# Nanobody mutations at the tryptophan site of CbpM

A tryptophan, its broad indole ring set on a helix among leucines, alanines and glutamines, marks this site on the chaperone modulatory protein CbpM from Betaproteobacteria. The binder was a 117-residue nanobody. All structures and binding outcomes here were predicted, with no affinity measurements behind them.

Target sequence: MSRTPSTVVCEAVELIEGDALSVEQLARLCGVAPQWVLARVRDELLSATWRGGVCTFSATTVWRAQQMAAIERQFDADPALAALVADLSEELQRLRAELAYCRARGL

Starting nanobody: QVQLQESGGGLVQAGGSLRLSCKASGIIFRNFQFTWYRQAPGKERELVALITNGGTDATVDSVKGRFTISRDNVQNTVYLEMNNLKPEDTAVYYCNAHDGYEGLDYWGQGTQVTVSS

Predicted structure:
């Protein structure tokens, strides 16, 4: 599936969240080929910041990418399944944070 | 009580070296990814270096070859070795610890690094 880029330009988002890791660095951190990373970005399974045609990643993306790579490797899972597991893990962490907040207020 | 204590900052001349330390307590250290960020006055905080819980590391291009991140899982300490320092490296450096499985994210108070010409 190909996408024509919209008129929305990602350059409006500065390096506020530390989006400075390269494709090569993320690939090395995850033990995968750079093409693995690019394919997952193309398929919208990993988020990237685009600056002048250069793809960069935040520190939080490292955790998600490592989890996806491990799931694919451990279970021979297709990329969409690995991404679903990552999505569920992230949602679980969000819900745990909300629960902790609710408990603190109930004190 | 979770605590990240940065140390090792200070004033240094250009071309000099500093070693920052981030001592962690109250966490299962080996489970955490650690990141150094820095923030110069009037600028946004930026990523400097990262080391995974498995010990694989990366540094951003602006400091590549000059800065090295490492971790000591026995001493529960993360290091940032900074060599060939430049005035543009002047910033407050922050240690961040993140465990995505538990949704835990902790920050230190920061240590000032000032590089003079």
């Amino acid at each position: 599936m190909s996408r024509t880029p919209s008129t929305v330009v990602c350059e409006a988002v500065e390096l506020i969240e530390g989006d400075a890791l390269s494709v090569e660095q993320l690939a090395r951190l995850c033990g995968v080929a750079p093409q693995w990373v690019l394919a997952r970005v193309r398929d919208e399974l990993l988020s990237a910041t685009w600056r002048g045609g250069v793809c960069t990643f935040s520190a939080t993306t490292v955790w998600r990418a490592q989890q996806m790579a491990a799931i694919e490797r451990q279970f021979d899972a297709d990329p969409a399944l690995a991404a679903l597991v990552a999505d569920l893990s992230e949602e679980l962490q969000r819900l745990r944070a909300e629960l902790a907040y609710c408990r603190a207020r109930g004190l | 009580q979770v605590q990240l204590q940065e140390s090792g900052g200070g004033l240094v001349q250009a071309g000099g070296s500093l070693r920052l330390s981030c001592k962690a307590s109250g966490i299962i250290f080996r489970n955490f990814q650690f990141t150094w960020y820095r923030q110069a006055p009037g600028k946004e905080r930026e990523l400097v270096a990262l080391i995974t819980n498995g010990g694989t590391d990366a540094t951003v291009d602006s400091v590549k070859g000059r800065f090295t991140i490492s971790r000591d899982n026995v001493q529960n300490t993360v290091y940032l070795e900074m060599n060939n320092l430049k005035p543009e490296d002047t910033a407050v450096y922050y240690c961040n610890a993140h465990d995505g499985y538990e949704g835990l994210d902790y920050w230190g108070q920061g240590t000032q690094v000032t590089v003079s010409s």

Numbering is sequential along each chain rather than following an antibody scheme. In the starting model, the nanobody's CDR1 and CDR3 met the target's Trp63, CDR2 lay along target Gln25, Arg28 and Leu29, and CDR3 also reached target Gln93 and Arg96. Each variant was made by mutating the best nanobody so far, the running best, and was compared with it.

## 1. Gly103Asp

Gly103 in CDR3 made a backbone hydrogen bond to target Gln93. In silico, the Gly103Asp variant's affinity declined relative to the running best. It could not be placed reliably on the target. The loop may have needed glycine's flexibility or small size.

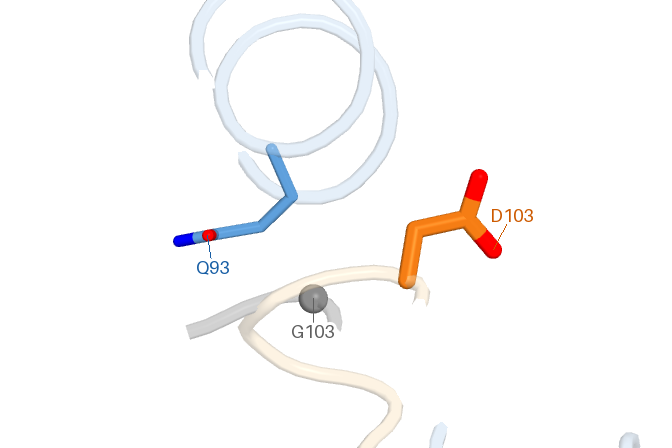
Gly103Asp is shown beside target Gln93, with the old residue in gray, the new one in orange and target residues in blue. These views use one predicted model apiece and draw its polar contacts as dashes; only those that persist from model to model count as bonds in the text.

## 2. Asp99Ile

Asp99 in CDR3 only grazed target Trp63. Asp99Ile was predicted to weaken affinity greatly, and no dependable binding mode emerged. So faint a contact did not explain the loss, though the aspartate may have helped shape the loop.

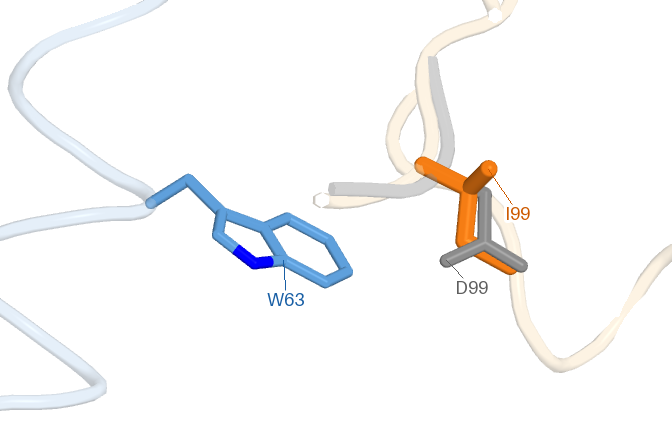
Asp99Ile is shown near target Trp63, with the variant laid onto the earlier pose.

## 3. Ile28Thr

Ile28 in CDR1 had no lasting contact with the target. For the Ile28Thr variant, predicted affinity held about steady. Threonine also stayed clear of the target, which probably made the change in polarity unimportant. The starting design remained the running best.

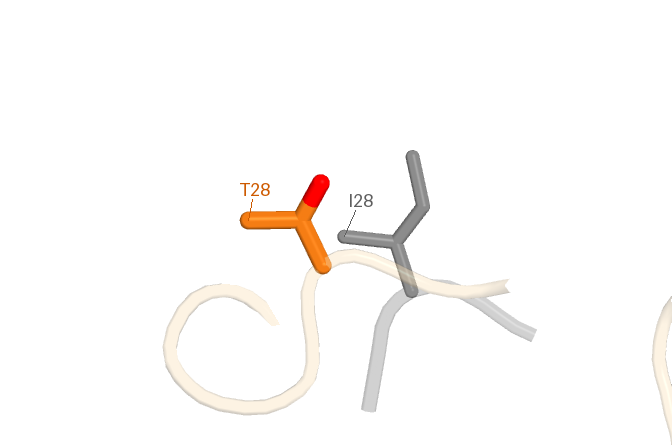
Ile28Thr is shown with no target residue close enough to draw.

## 4. Gln33Leu + Gly103Tyr

Gln33 in CDR1 hydrogen-bonded to the backbone of target Ala59 and rested against Trp63, while Gly103 bonded to target Gln93. Against the running best, this variant was predicted to bind more weakly. Leu33 packed against target Val62 and Trp63, but its side chain could not hydrogen-bond, and Tyr103 only brushed Gln93. Either lost bond could have mattered.

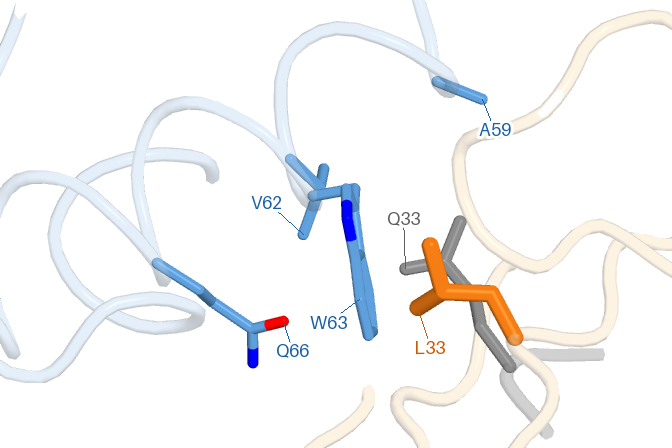
Gln33Leu is shown among target Ala59, Val62, Trp63 and Gln66.

## 5. Ile28Thr + Gln33Asn

This variant paired threonine at the non-contacting Ile28 with a shorter amide at Gln33, the partner of target Ala59 and Trp63. With these mutations, the modelled complex strengthened, and the variant became the running best.

Asn33 stayed against Trp63 but now hydrogen-bonded to target Gln66, and the pose shifted. Binder Leu50 gained Trp63, and the backbones of Gly100 and Glu102 bonded to target Gln67 and Arg96, respectively. Binder Leu47 and Val60 left target Ala20, and Tyr101 left Trp63. Since Ile28Thr alone had been neutral and Thr28 still made no steady contact, Gln33Asn was the likely cause, perhaps because its shorter reach suited Gln66.

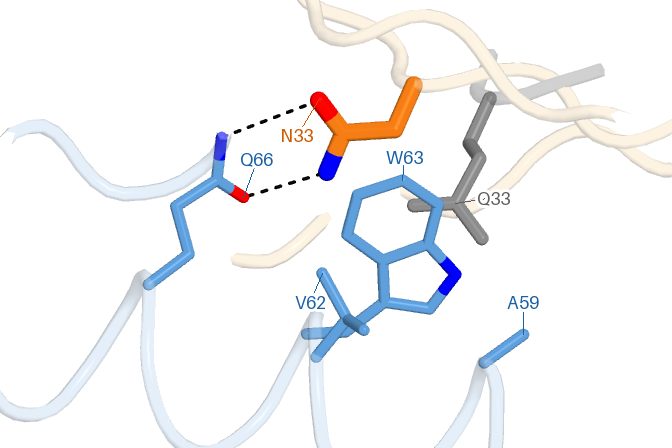
Gln33Asn is shown among target Ala59, Val62, Trp63 and Gln66.

## 6. His98Leu

His98 in CDR3 lay against target Trp63. In silico, the His98Leu variant's affinity fell far below that of the running best. Leucine still met Trp63, but the pose moved, parting binder Leu50 from that ring and breaking the bond from Glu102 to target Arg96. A branched aliphatic group apparently could not replace the flat, polar imidazole.

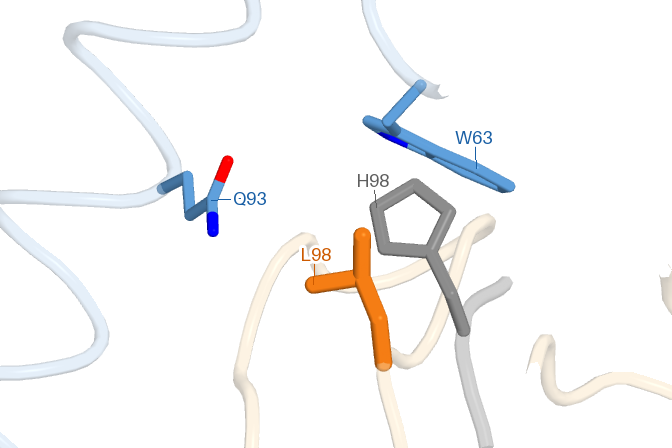
His98Leu is shown with target Trp63 and Gln93.

## 7. Thr35Asn

Thr35 in CDR1 made only glancing contact with target Ala59 and Trp63. Thr35Asn was predicted to weaken affinity severely, and the model found no trustworthy pose. The larger amide may have fitted poorly in a space suited to threonine.

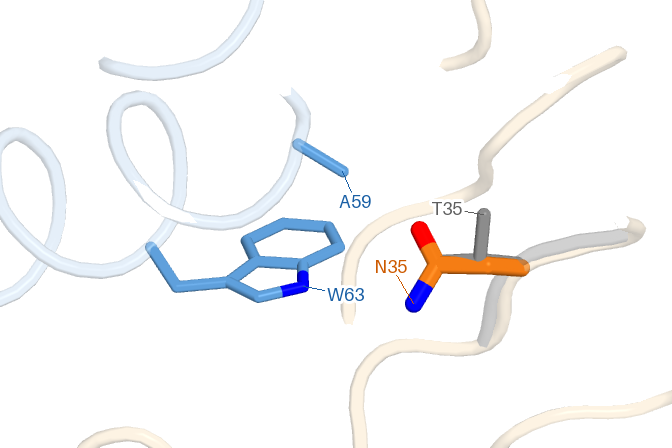
Thr35Asn is shown near target Ala59 and Trp63, with the variant laid onto the earlier pose.

## 8. Thr59Ile

The backbone of Thr59 in CDR2 hydrogen-bonded to target Gln25. For the Thr59Ile variant, predicted affinity declined. That bond survived, but the bonds from binder Gly100 and Glu102 to target Gln67 and Arg96 disappeared. The local contacts did not explain these distant losses.

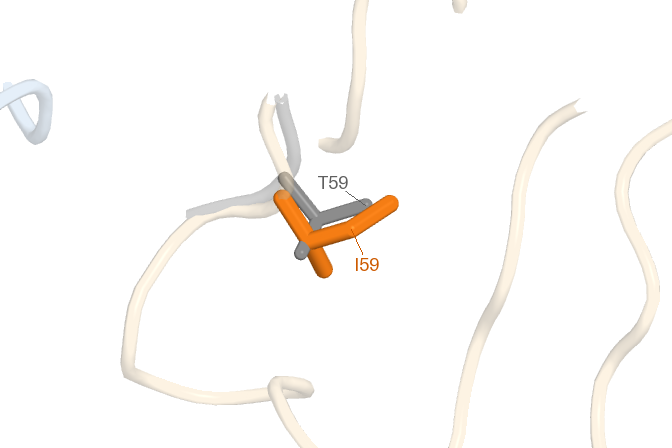
Thr59Ile is shown with no target residue close enough to draw.

## 9. Asp57Tyr

Asp57 in CDR2 bonded through its backbone to target Arg28. Compared with the running best, the Asp57Tyr variant was predicted to bind far more weakly. In a shifted pose, Tyr57 paired backbone to backbone with target Glu11 and Val13 and packed against Glu11 and Ala12, while binder Tyr101 bonded to target Gln67. However, binder Leu47 left target Leu21, and Ala58 left target Gln25 and Leu29. The new contacts seemed a poor trade for the original seating.

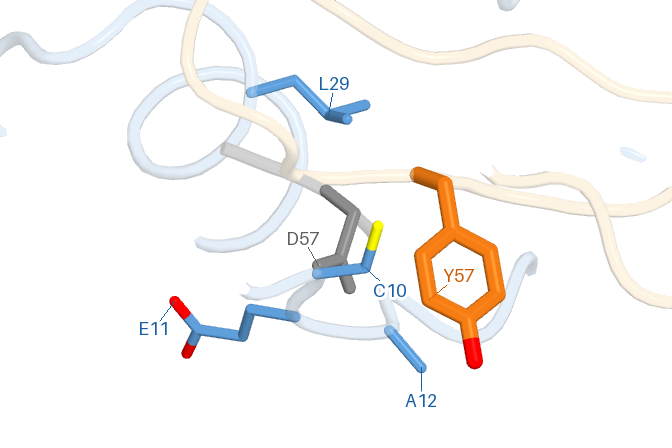
Asp57Tyr is shown with target Cys10, Glu11, Ala12 and Leu29.

## 10. Ile51Trp + Gly100Gln

Ile51 in CDR2 skimmed target Trp63, and the backbone of Gly100 in CDR3 bonded to target Gln67. Owing to this pair, the modelled complex weakened. Trp51 found no steady partner, and the Gln100 backbone bonded to target Gln93 instead.

The pose shifted, moving binder Thr52 from target Leu29 to Gln66 and restoring contacts from Val60 to target Ala20 and Tyr101 to target Arg96. Binder Asn33 lost its bond to Gln66, and Thr56 left target Arg28. Added bulk at either position could have been responsible.

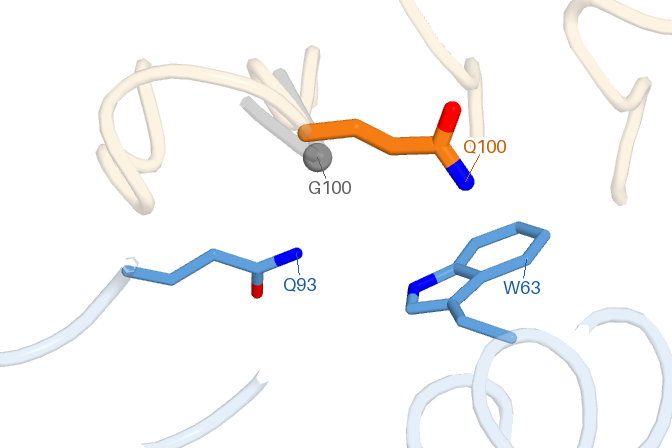
Gly100Gln is shown with target Trp63 and Gln93, with the old binder laid onto the new pose.

## 11. Thr35Ile

Thr35 sat just within reach of target Ala59 and Trp63. In silico, the Thr35Ile variant's affinity dropped steeply relative to the running best. Ile35 packed against Trp63 and binder Val60 regained target Ala20, but Leu50 lost target Ala59 and Gly100 lost its bond to target Gln67. Both a polar and a nonpolar replacement had now fared badly, suggesting a need for threonine's small size or its hydroxyl.

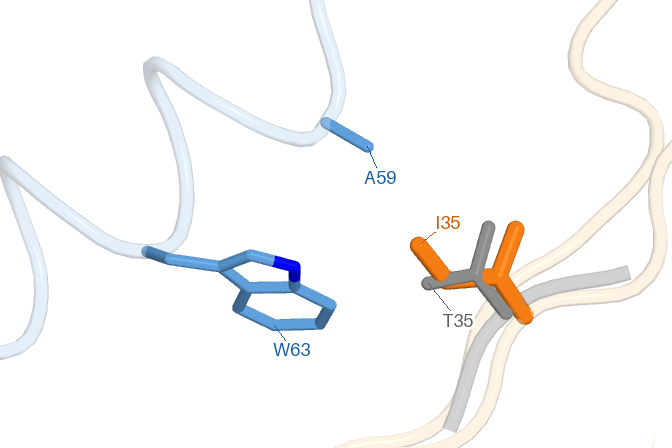
Thr35Ile is shown beside target Ala59 and Trp63.

## 12. Leu50Tyr + Thr56Asp

In CDR2, Leu50 nestled among target Leu21, Leu29, Ala59 and Trp63, while Thr56 lay against target Arg28 and Leu29. Together, these mutations were predicted to weaken affinity greatly, and the variant had no reliable pose. Tyrosine may have overfilled the hydrophobic patch, or aspartate may have been unwelcome beside Leu29; the two effects could not be separated.

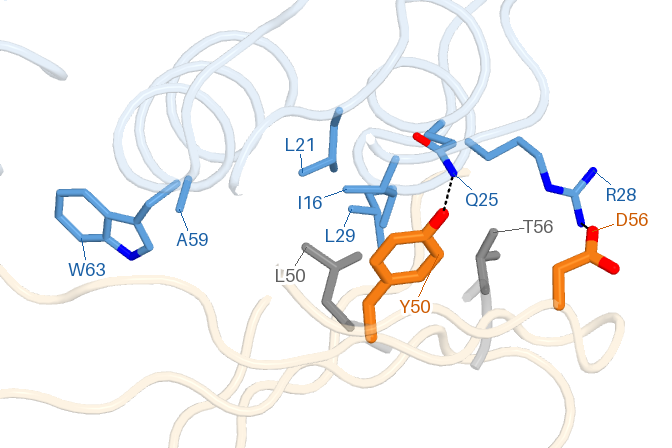
Leu50Tyr + Thr56Asp is shown with target residues including Leu21, Arg28, Leu29, Ala59 and Trp63.

## 13. Tyr101Phe

Tyr101 in CDR3 had no persistent target contact in the running best. For the Tyr101Phe variant, predicted affinity improved, and the mutation was carried forward. Phe101, lacking only the hydroxyl, just brushed target Gln67, too little contact to explain the gain.

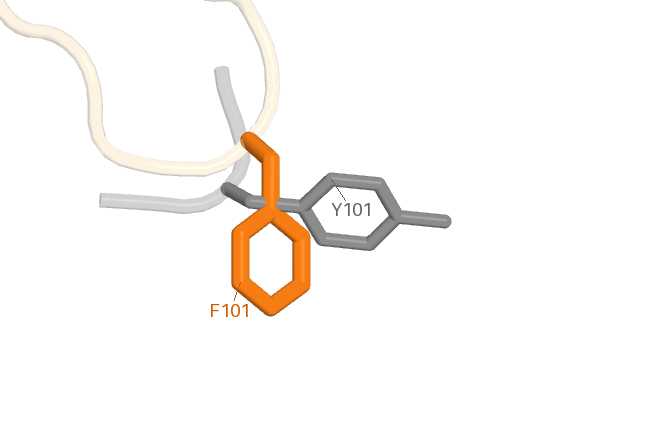
Tyr101Phe is shown with no target residue close enough to draw.

## 14. Glu102Arg

Glu102 in CDR3 was by now only marginally in contact with target Arg96. Against the running best, the Glu102Arg variant was predicted to bind more tightly, and it took over that role. The Arg102 backbone hydrogen-bonded to Arg96, binder Gly100 bonded to target Ser89, and Phe101 settled against target Gln67. Charge pairing could not account for a gain from placing arginine near arginine, so a better-seated loop was the likelier reason.

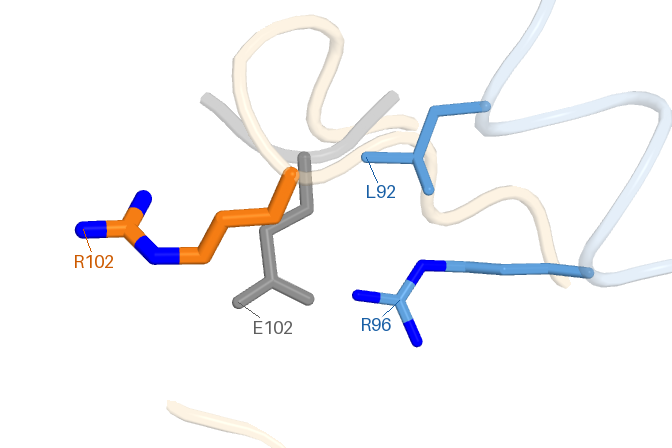
Glu102Arg is shown with target Leu92 and Arg96.

## 15. Thr59Ser + Asp105Gln

Thr59 in CDR2 made its backbone bond to target Gln25, and Asp105 in CDR3 rested against target Gln93. With this pair, the modelled complex weakened sharply. Ser59 kept the bond, but Gln105 scarcely reached Gln93.

Binder Gly100 traded target Ser89 for Gln67, Phe101 also bonded to Gln67, and Gly103 bonded to Gln93. In CDR2, Thr52 left target Trp63 and Asn53 lost its bond to target Gln66. The rearrangement may have loosened the central contacts, though neither mutation could be singled out.

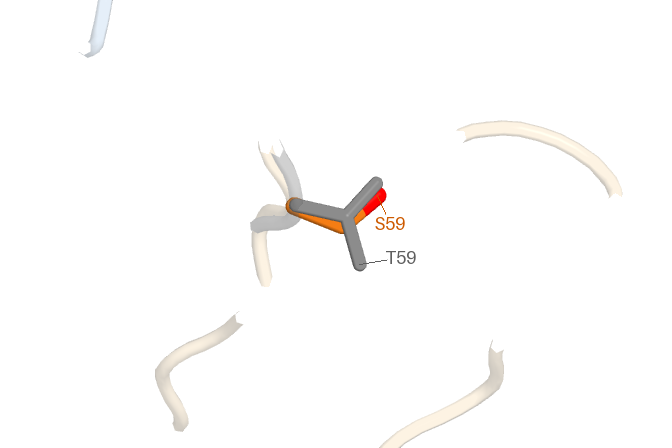
Thr59Ser is shown with no target residue close enough to draw.

## 16. Phe101Arg

Phe101 in CDR3 now packed against target Gln67, Ala70 and Ile71. In silico, the Phe101Arg variant's affinity was about on par with the running best, and phenylalanine was retained. Arg101 only grazed target Gln67 and Ser89, suggesting that the ring's packing was dispensable.

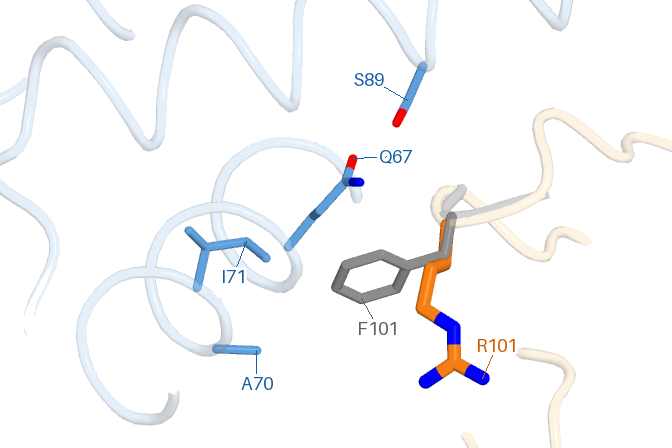
Phe101Arg is shown among target Gln67, Ala70, Ile71 and Ser89.

## 17. His98Met

His98 in CDR3 still lay against target Trp63. His98Met was predicted to weaken affinity, although methionine touched both Trp63 and target Gln93, and binder Asp105 gained a hydrogen bond to Gln93. As with leucine, hydrophobic contact did not seem to make up for histidine's shape or polarity.

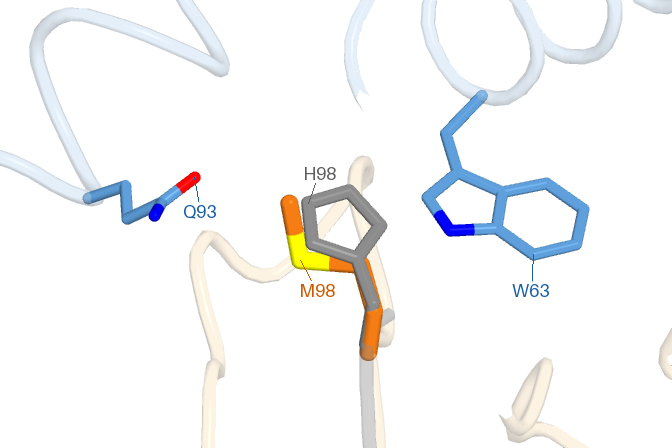
His98Met is shown with target Trp63 and Gln93.

## 18. Asn53Tyr

Asn53 in CDR2 hydrogen-bonded to target Gln66. For the Asn53Tyr variant, predicted affinity was essentially unchanged, so asparagine stayed. Tyrosine leaned against Gln66 instead, and that packing may have offset the lost bond.

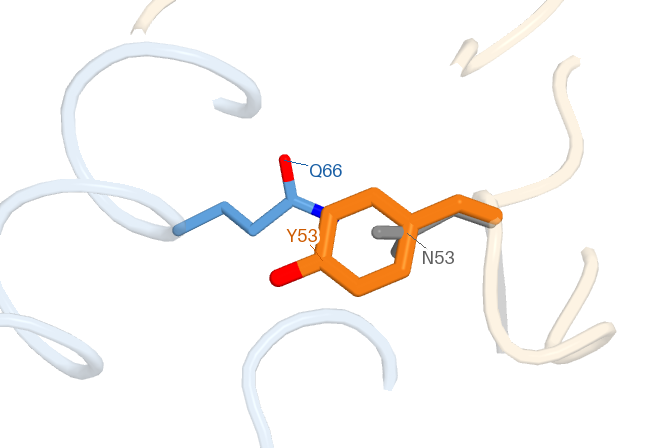
Asn53Tyr is shown beside target Gln66.

## The resulting design

The best design was variant 14, carrying Ile28Thr + Gln33Asn + Tyr101Phe + Glu102Arg. It was predicted to bind far better than the starting nanobody, and its interface was modelled with confidence.

Final nanobody: QVQLQESGGGLVQAGGSLRLSCKASGITFRNFNFTWYRQAPGKERELVALITNGGTDATVDSVKGRFTISRDNVQNTVYLEMNNLKPEDTAVYYCNAHDGFRGLDYWGQGTQVTVSS

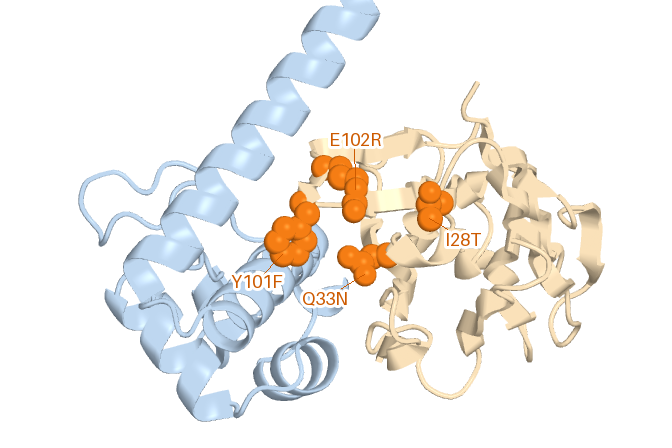
The whole final complex is shown with the target in pale blue, the binder in pale orange and the side chains that differ from the start as orange spheres.

## What CbpM wants from a binder

The predictions favored an interface centered on target Trp63, surrounded by binder Asn33, Leu50, Thr52 and His98. Position 33 did best with a short amide that could bond to target Gln66, position 98 with histidine rather than an aliphatic chain, and nearby position 35 with threonine. Binder Leu47 and Leu50 covered the hydrophobic patch around target Leu21 and Ala59, while Thr56 and Ala58 met target Leu29, although these side chains were never varied singly.

Backbone hydrogen bonds held the flanks, from binder Asp57 and Thr59 to target Arg28 and Gln25, and from binder Gly100 and Arg102 to target Ser89 and Arg96. Side chains still mattered there: the models preferred aspartate to tyrosine at 57, threonine to isoleucine at 59, and arginine to glutamate at 102. Binder position 101 accepted phenylalanine or arginine, position 53 asparagine or tyrosine, and position 28 isoleucine or threonine.

The predictions argued against enlarging binder Thr35, replacing Gly103 or making Asp99 hydrophobic, even though these residues made little or no side-chain contact with the target. Above all, they disfavored gaining a local contact at the expense of the established fit around the target's Trp63 and Leu29.